# Editing a minibinder against a BsuPI domain protein

The target was an intracellular proteinase inhibitor BsuPI domain-containing protein from Bacteroidota.

Target sequence: MSNESLNIKLLVSSDTLKLSEVADFMIGLNVTNESDSPVYFNISETELYVNDKKNIAWDLAVQNGTIINLKVQPGKSKTVQWPLGDALFEQTGNIRVELRWKETVQRKEITVSK

Starting minibinder sequence: GLVLLNGSLGMAVYEKKKYFFRAAYLLISDSDDPDYYEYHISLDIFEIKNGKLILVKTIDEKEKVPKKDKKLIRKLQRGFKKVVVIKIKKFLQ

In silico complex, binder last:
């Protein structure tokens, strides 16, 4: 019902970056309310996995008191983004990033080079 | 003492209580206001009880900034850590 009325998308600022640029990398989500009434989104219910390991920096970010119970008006969307690249990328390679919320899973692959 | 790890995390012990600090620079946008971000410097203060983090307080400062003003956004981001340190010190007084 209300879960099916919310469309959650993983957002990243780039799918490629150099290791020296990780401090500028933004990651977050877009939530769109596809229903005809206001919906509150509990962002703390989301989890982020980086190479199949649950990311602790994301867990702390989503417990942020500013964004708990994000209100989204009918037909509208909100985006929340953080500069978490330092906490996500410590080495080069193809890094899998996965956002999970209830039954929704969103995946992106980030290529990190020297 | 205060330890800031990986940009925005910190811990402190004050009056025999353990506090954990989570500071965030974050950008919020709304589809009704597509040309602007709400820029936030947000400080969550947790107390550690029975091995769990309990949110005690959130201190948030926000400013509306044009999305196209990349210089202002970077300036605010560079100042983020200094603002956080001041707010933590004020809380611990």
């Amino acid at each position: 019902m209300s879960n099916e009325s919310l469309n959650i998308k993983l957002l990243v600022s780039s799918d490629t970056l150099k290791l020296s640029e990780v401090a500028d990398f933004m990651i977050g989500l877009n939530v769109t309310n596809e229903s005809d009434s206001p919906v509150y989104f509990n962002i703390s219910e989301t989890e982020l996995y980086v190479n199949d390991k649950k990311n602790i920096a994301w867990d702390l970010a989503v417990q942020n008191g500013t964004i708990i119970n994000l209100k989204v008006q009918p037909g509208k969307s909100k985006t929340v983004q953080w500069p978490l690249g330092d906490a996500l990328f410590e080495q080069t390679g193809n890094i899998r990033v996965e956002l999970r919320w209830k039954e929704t899973v969103q995946r992106k692959e980030i290529t990190v080079s020297k | 003492g205060l330890v800031l790890l990986n940009g925005s995390l910190g811990m402190a012990v004050y009056e025999k209580k353990k506090y954990f600090f989570r500071a965030a620079y974050l950008l919020i946008s709304d589809s009704d206001d597509p040309d602007y971000y709400e820029y936030h410097i947000s400080l969550d203060i947790f107390e550690i009880k029975n091995g769990k983090l309990i949110l005690v307080k959130t201190i948030d400062e926000k400013e509306k900034v044009p999305k196209k003003d990349k210089k202002l956004i970077r300036k605010l981001q560079r100042g983020f850590k200094k603002v956080v340190v001041i707010k933590i010190k004020k809380f611990l007084q």

All structures and binding effects described here were predicted by computation, and none was measured.

Trial 1. The starting design, the first reference, received Tyr25Lys, Ser31Ile and His40Ser. Its Tyr25 had rested on target Pro83 and its His40 on target Thr66, while its Ser31 hydrogen-bonded to target Ser77. The variant was far less likely to bind, by the model, and was dropped. It could not be placed reliably on the target. Losing two rings and a hydroxyl may have removed too much support, but no single edit could be blamed.

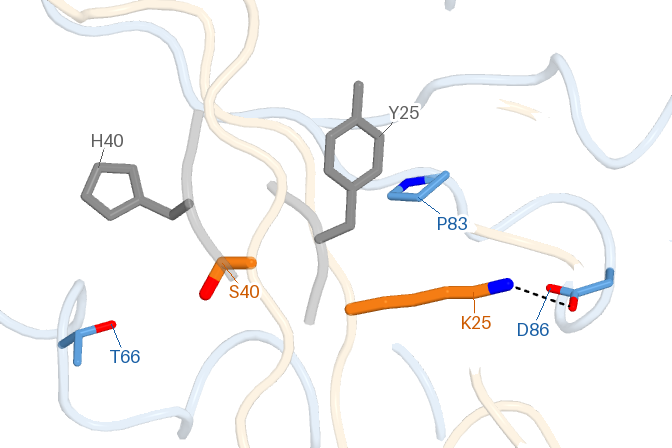
Tyr25Lys and His40Ser, with old side chains in gray, new ones in orange and target Thr66, Pro83 and Asp86 in blue. In every panel, a dashed line is a polar contact in that particular model; the text goes by what most predictions agree on, which may be fewer bonds.

Trial 2. Arg22Met replaced an arginine in the binder's third strand that only grazed target Leu60. The edit was predicted to strengthen binding, and the variant became the reference. Methionine settled against Leu60, probably because a flexible, nonpolar side chain suited that leucine better than a charged one.

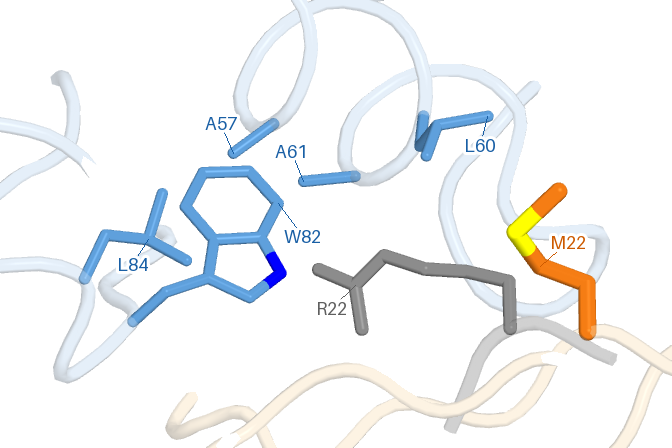
Arg22Met beside target Ala57, Leu60, Ala61, Trp82 and Leu84.

Trial 3. Met22Arg was paired with Leu26Ala in the same strand. The methionine had touched target Leu60, and the leucine target Ile67 and Trp82. Predicted binding was about unchanged, so the reference stood. The restored arginine reached target Leu60 and hydrogen-bonded to Gln63 and Asn64, while the alanine kept only Trp82. Binder Ala24 and Ile28 gained contacts with target Asn64 and Val80. Since undoing a helpful edit brought no net loss, Leu26Ala may have compensated.

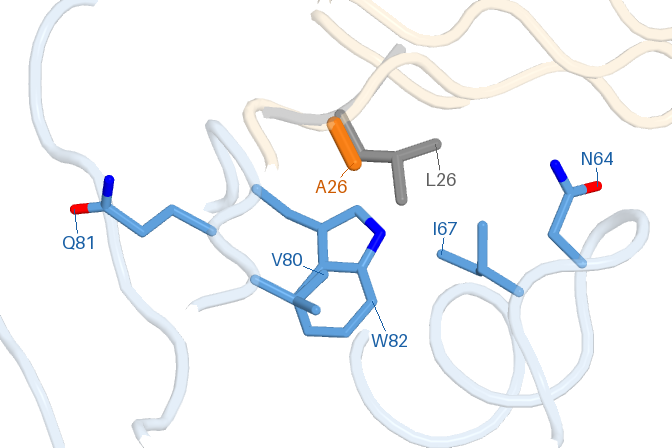
Leu26Ala with target Asn64, Ile67, Val80 and Trp82.

Trial 4. Leu26Ala returned alongside Tyr25Gln and His40Asn. On the target, the leucine had met Ile67 and Trp82, the tyrosine Pro83, and the histidine Thr66. This variant was expected to be a stronger binder, and all three edits were carried forward. Binder Gln25 and Ala26 stayed on Pro83 and Trp82, while binder Asn40 just brushed Ile67. The binder's Leu9, Ala24 and Ile28 gained packing against target Leu60, Asn64 and Val80, although its Ser42 lost hydrogen bonds. Smaller side chains may have let the sheet seat more snugly, but their separate shares were unknown.

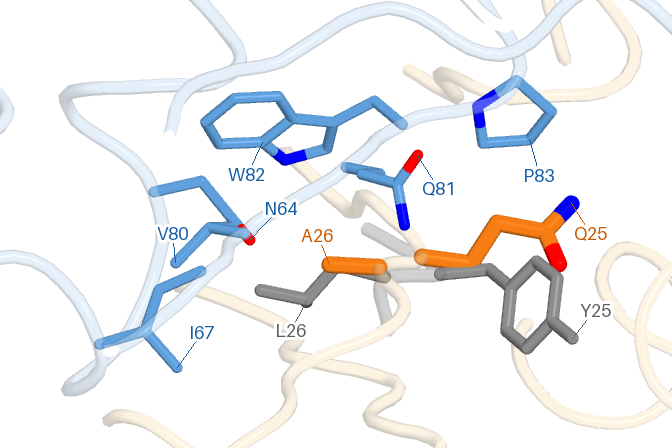
Leu26Ala and Tyr25Gln near target Ile67, Val80, Trp82 and Pro83.

Trial 5. Ala24Phe, Leu27Arg and Arg74Gln came together. The alanine had touched target Asn64, the leucine had lain on target Met26 with its backbone bonded to Gln81, and the helical arginine had no lasting contact. The combination was predicted to weaken binding and was set aside. The phenylalanine reached target Leu60 and Ala61, and the new arginine added a hydrogen bond to Gln81. However, binder Ser8 and Leu9 lost contacts, suggesting that added bulk displaced their loop.

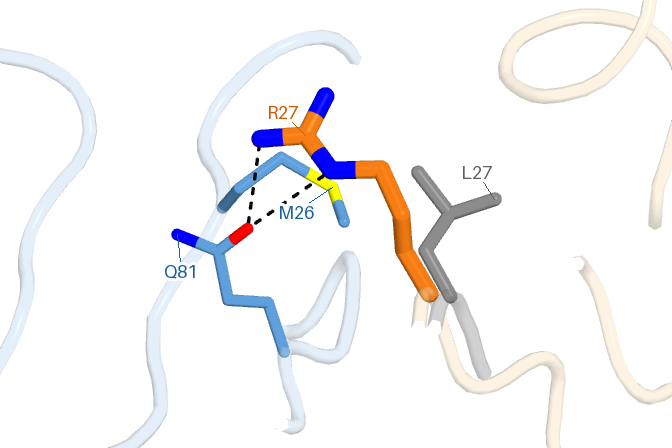
Leu27Arg next to target Met26 and Gln81.

Trial 6. Leu9Met altered a binder loop residue nestled against Ala57, Leu60 and Ala61 on a target helix. The model made this variant far less likely to bind, and leucine stayed. Methionine retained only Leu60, and binder Ser8 and Asp30 lost packing on target Pro83 and Lys78. The longer, unbranched chain may have fitted poorly enough to shift the binder.

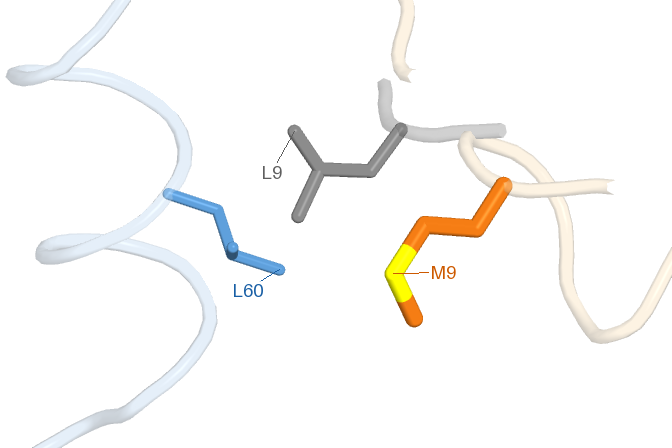
Leu9Met by target Leu60, with the old binder laid onto the new pose.

Trial 7. Ala26Val and Ser31Asn changed an alanine facing target Trp82 and a loop serine hydrogen-bonded to target Ser77. The pair was expected to give a much weaker binder and was discarded. Valine still met Trp82, and asparagine held on to Ser77 while also reaching target Lys76. Farther off, binder Thr58 left target Gly65. These modest changes did not explain so large a drop or show which edit caused it.

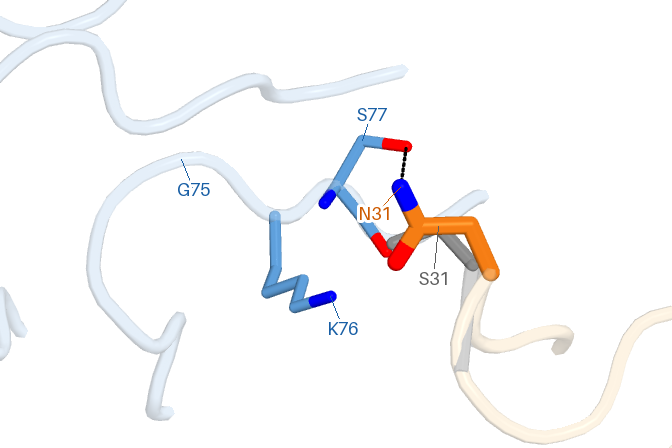
Ser31Asn alongside target Gly75, Lys76 and Ser77.

Trial 8. Ala26Glu changed only the binder alanine lying against target Trp82. It was predicted to weaken binding greatly and was not kept. No dependable bound arrangement emerged. A likely cause was the cost of stripping water from a charged group in the nonpolar patch formed by target Ile67, Val80 and Trp82.

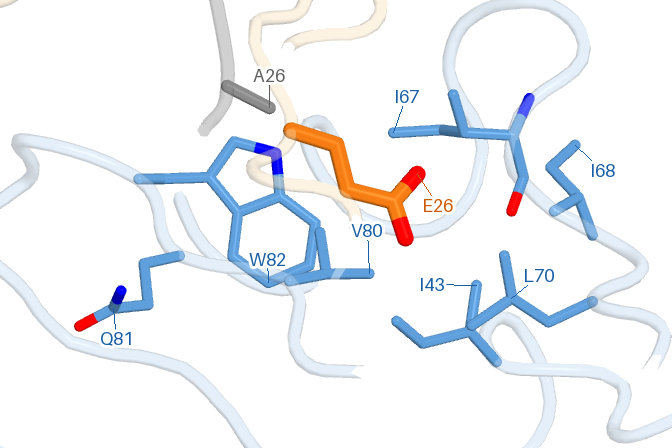
Ala26Glu laid onto the earlier design's pose, among target residues including Ile67, Val80 and Trp82.

Trial 9. Ser29Thr and Asp30Glu modified the end of the binder's third strand. The serine had paired through its backbone with target Thr79, and the aspartate had formed a salt bridge with target Lys78. The variant was less likely to bind, by the model, and the reference remained. Both new residues preserved those interactions, so the contacts left the decline unexplained.

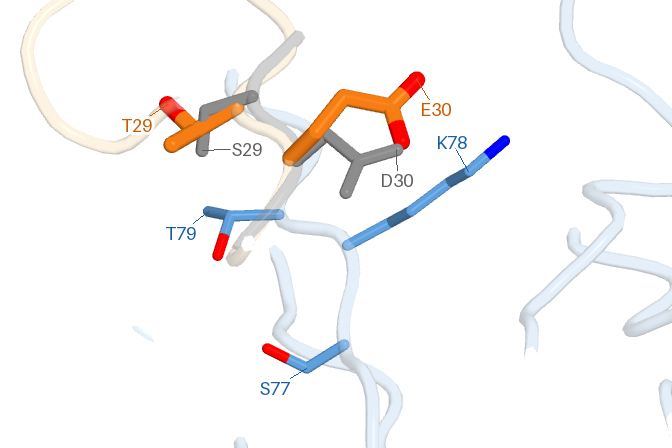
Ser29Thr and Asp30Glu opposite target Ser77, Lys78 and Thr79.

Trial 10. Ser29Ala removed the hydroxyl from the same serine, the backbone partner of target Thr79. Expected binding stayed about level, and the edit was not adopted. Alanine made the same backbone hydrogen bond, suggesting that strand pairing here did not need the hydroxyl.

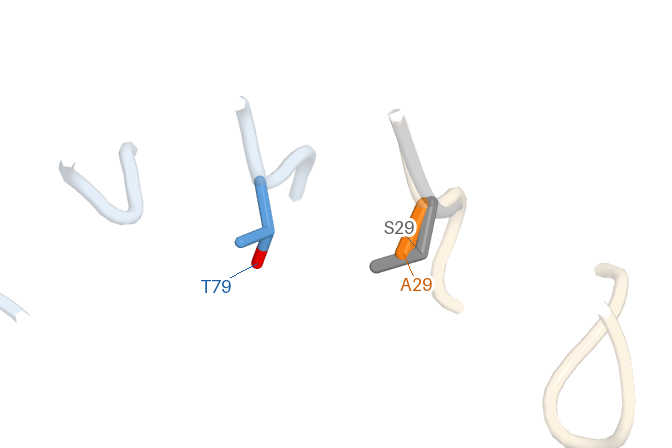
Ser29Ala across from target Thr79.

Trial 11. Asp44Lys was combined with Arg74Lys. The aspartate, in the binder's fourth strand, had hydrogen-bonded to target Asn64 and the Gly65 backbone, while the arginine had no stable partner. The result was expected to be a weaker binder and was dropped. Binder Lys44 instead bonded to the target's Gln63 backbone and leaned on Asn64, binder Lys74 stayed unengaged, and binder Ser8 and Leu9 lost packing. Lysine cannot accept hydrogen bonds as aspartate does, a plausible cause, though the edits were not separated.

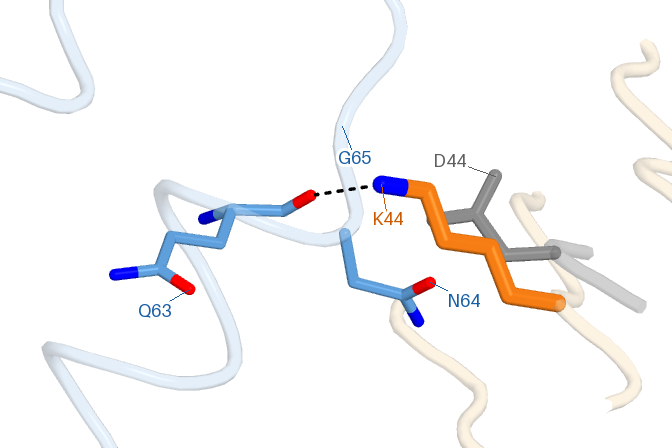
Asp44Lys at target Gln63, Asn64 and Gly65.

Trial 12. Asn6Ile and Ile86Lys changed the binder's first strand and its helix. The asparagine had skimmed target Asp86 and Ala87, and the isoleucine had no persistent target contact. The pair was predicted to strengthen binding and entered the reference. Neither new side chain engaged the target steadily, but binder Ser8 traded packing on target Pro83 for a hydrogen bond to target Asp86. The benefit may have been indirect, through the binder's fold or loop position.

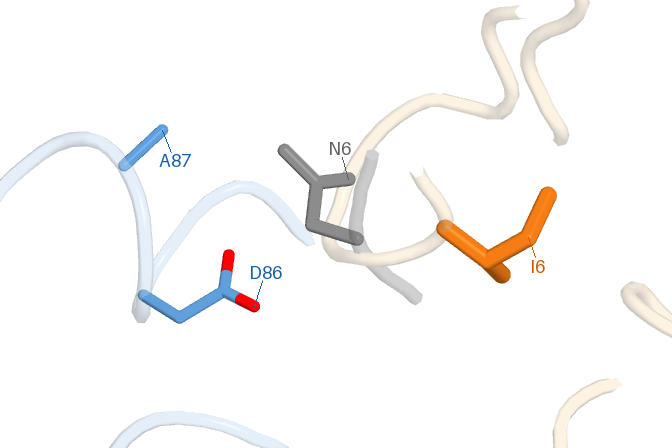
Asn6Ile with target Asp86 and Ala87.

Trial 13. Thr58His replaced a threonine in the binder's fifth strand that sat against target Gly65. Binding became far less likely, by the model, so threonine was retained. Histidine made only glancing contact with target Thr66, and binder Ser8 lost its hold on target Leu84 and Asp86. Glycine lets a partner come close to the backbone, and the ring may have been too large for that approach.

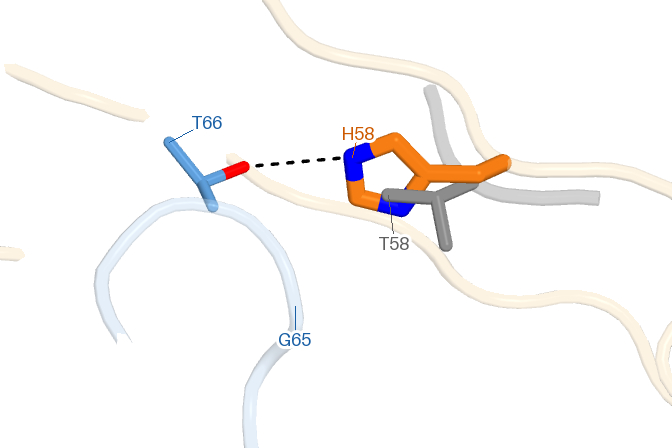
Thr58His near target Gly65 and Thr66.

Trial 14. Asn40Asp changed a residue in the binder's fourth strand that lightly touched target Ile67. The edit was predicted to weaken binding and was left out. Aspartate touched Ile67 just as lightly, but binder Ile28 lost its packing there. Because the two side chains are so alike in shape, a negative charge beside a nonpolar patch was the probable cost.

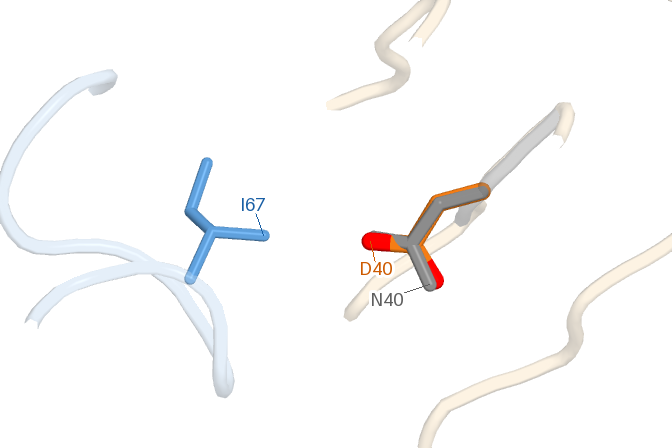
Asn40Asp beside target Ile67.

Trial 15. Lys16Ser shortened a binder loop residue with no regular target contact. The variant was expected to be a stronger binder and took over as the reference. Serine made no steady contact either, but binder Leu9 moved from target Ala57 to target Ala23 and Pro83, gaining a backbone hydrogen bond to target Asp86 as binder Ser8 let go. The edit may have acted at a distance by favoring this loop arrangement.

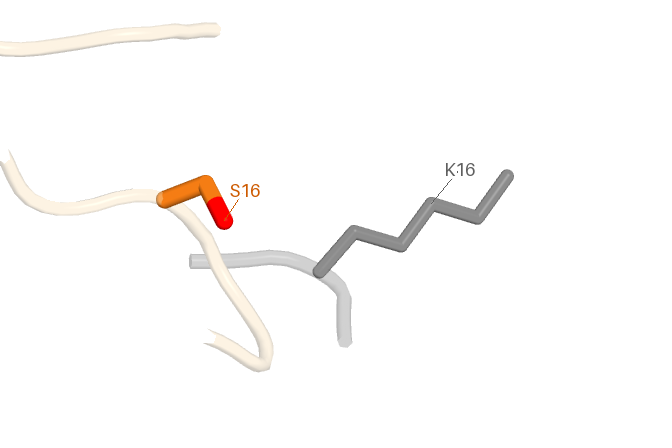
Lys16Ser, with the old binder laid onto the new pose and no target residue near enough to draw.

Trial 16. Ala26Tyr put an aromatic ring in place of the alanine on target Trp82. The model rated binding about as likely as before, and alanine stayed. Tyrosine spanned target Ile67, Val80 and Trp82, while binder Thr58 and Asp60 lost contacts with target Gly65 and Thr66. The gains and losses may have cancelled, and size alone seemed unlikely to explain the earlier results at this position.

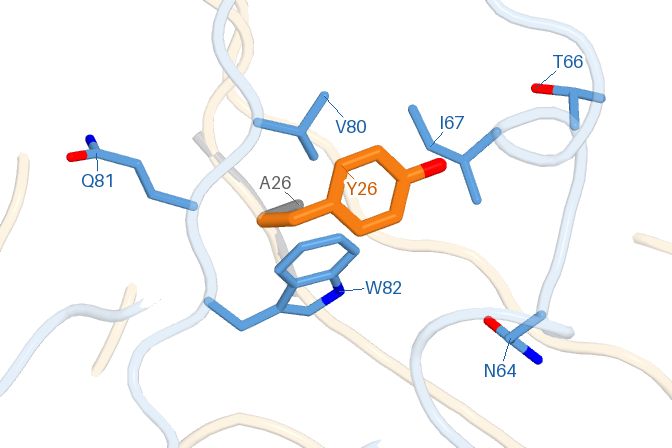
Ala26Tyr with target Thr66, Ile67, Val80 and Trp82.

Trial 17. Leu9Val trimmed the binder leucine that now lay on target Ala23 and Pro83 and bonded through its backbone to target Asp86. Predicted binding hardly moved, leaving the reference in place. Valine kept these contacts and also packed against Asp86, though binder Met11 lost target Leu84. A branched, nonpolar residue seemed sufficient here, although methionine had been tried only in the earlier loop arrangement.

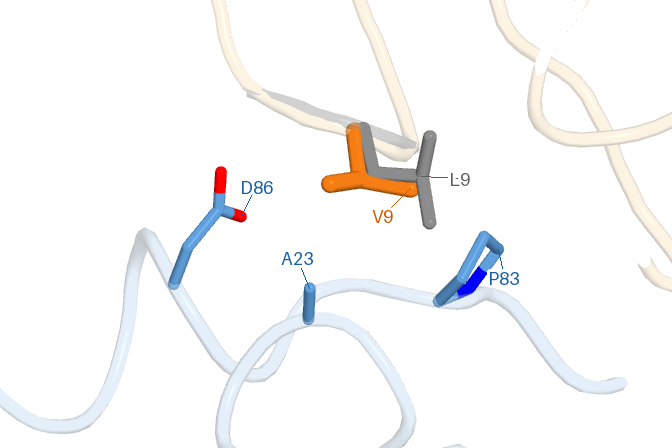
Leu9Val among target Ala23, Pro83 and Asp86.

Trial 18. The binder received Ala23Ile, Ala24Asp and Asp60Glu. Its Ala23 had scarcely reached target Asn64, its Ala24 had fitted against target Ala61 and Asn64, and its Asp60 had hydrogen-bonded to target Thr66. The set was predicted to weaken binding sharply and was rejected. The backbone bond to Asn64 passed from binder position 24 to Ile23, the new aspartate left Ala61 and bonded to target Trp82, and the glutamate lost the bond to Thr66's backbone. Binder Asp44 and Thr58 also lost contacts. Burying a charge at position 24 may have contributed, but no variant isolated it.

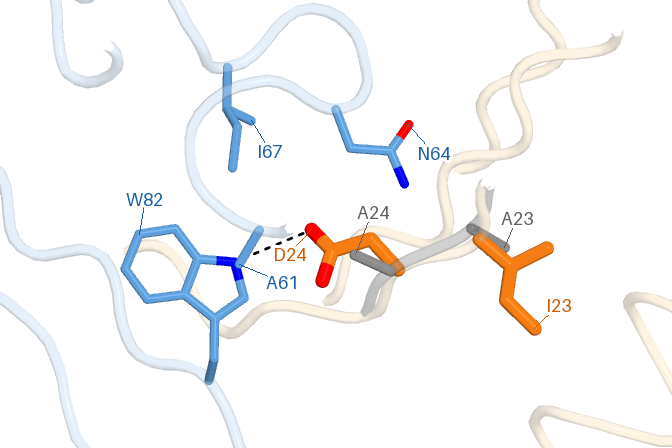
Ala24Asp and Ala23Ile near target Ala61, Asn64, Ile67 and Trp82.

The best design overall came from trial 15 and was expected to be a far stronger binder than the start. It carried Asn6Ile, Lys16Ser, Arg22Met, Tyr25Gln, Leu26Ala, His40Asn and Ile86Lys.

Final sequence: GLVLLIGSLGMAVYESKKYFFMAAQALISDSDDPDYYEYNISLDIFEIKNGKLILVKTIDEKEKVPKKDKKLIRKLQRGFKKVVVKKIKKFLQ

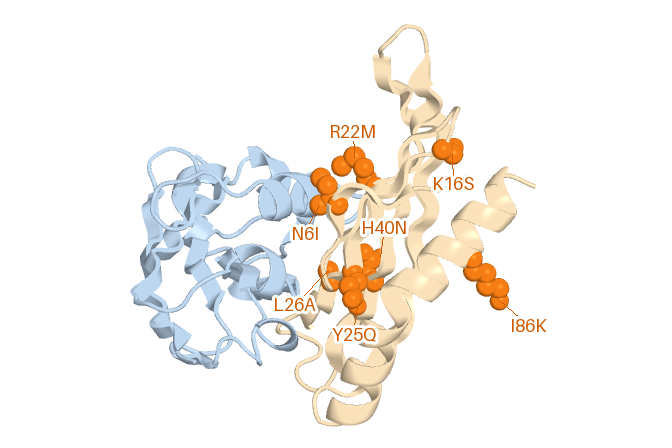
The final complex, with the target in pale blue, the binder in pale orange and side chains that differ from the start as orange spheres.

The predictions favored a binder that paired its backbone at positions 27, 29 and 31 with target Gln81, Thr79 and Ser77, and covered the nearby surface with nonpolar side chains. Binder Met22 and Met11 met target Leu60, binder Leu27 met target Met26, and binder Ile28 met target Ile67 and Val80. Position 26 accepted alanine or tyrosine against target Trp82, and position 9 accepted leucine or valine. Alanine remained the choice at binder position 24, though its replacements were tried only with other edits.

Along the target's loop from Asn64 to Thr66, the model preferred the binder's short, polar Asp44, Thr58 and Asp60. It disfavored negative charge at binder positions 26 and 40, histidine at 58 and, in the earlier loop arrangement, methionine at 9. Extra contacts at one position did not necessarily help when others were lost, and edits away from the interface could matter. Overall, the predictions favored an intact strand pairing, uncharged side chains around target Ile67 and Trp82, and compact polar partners for the target's loop.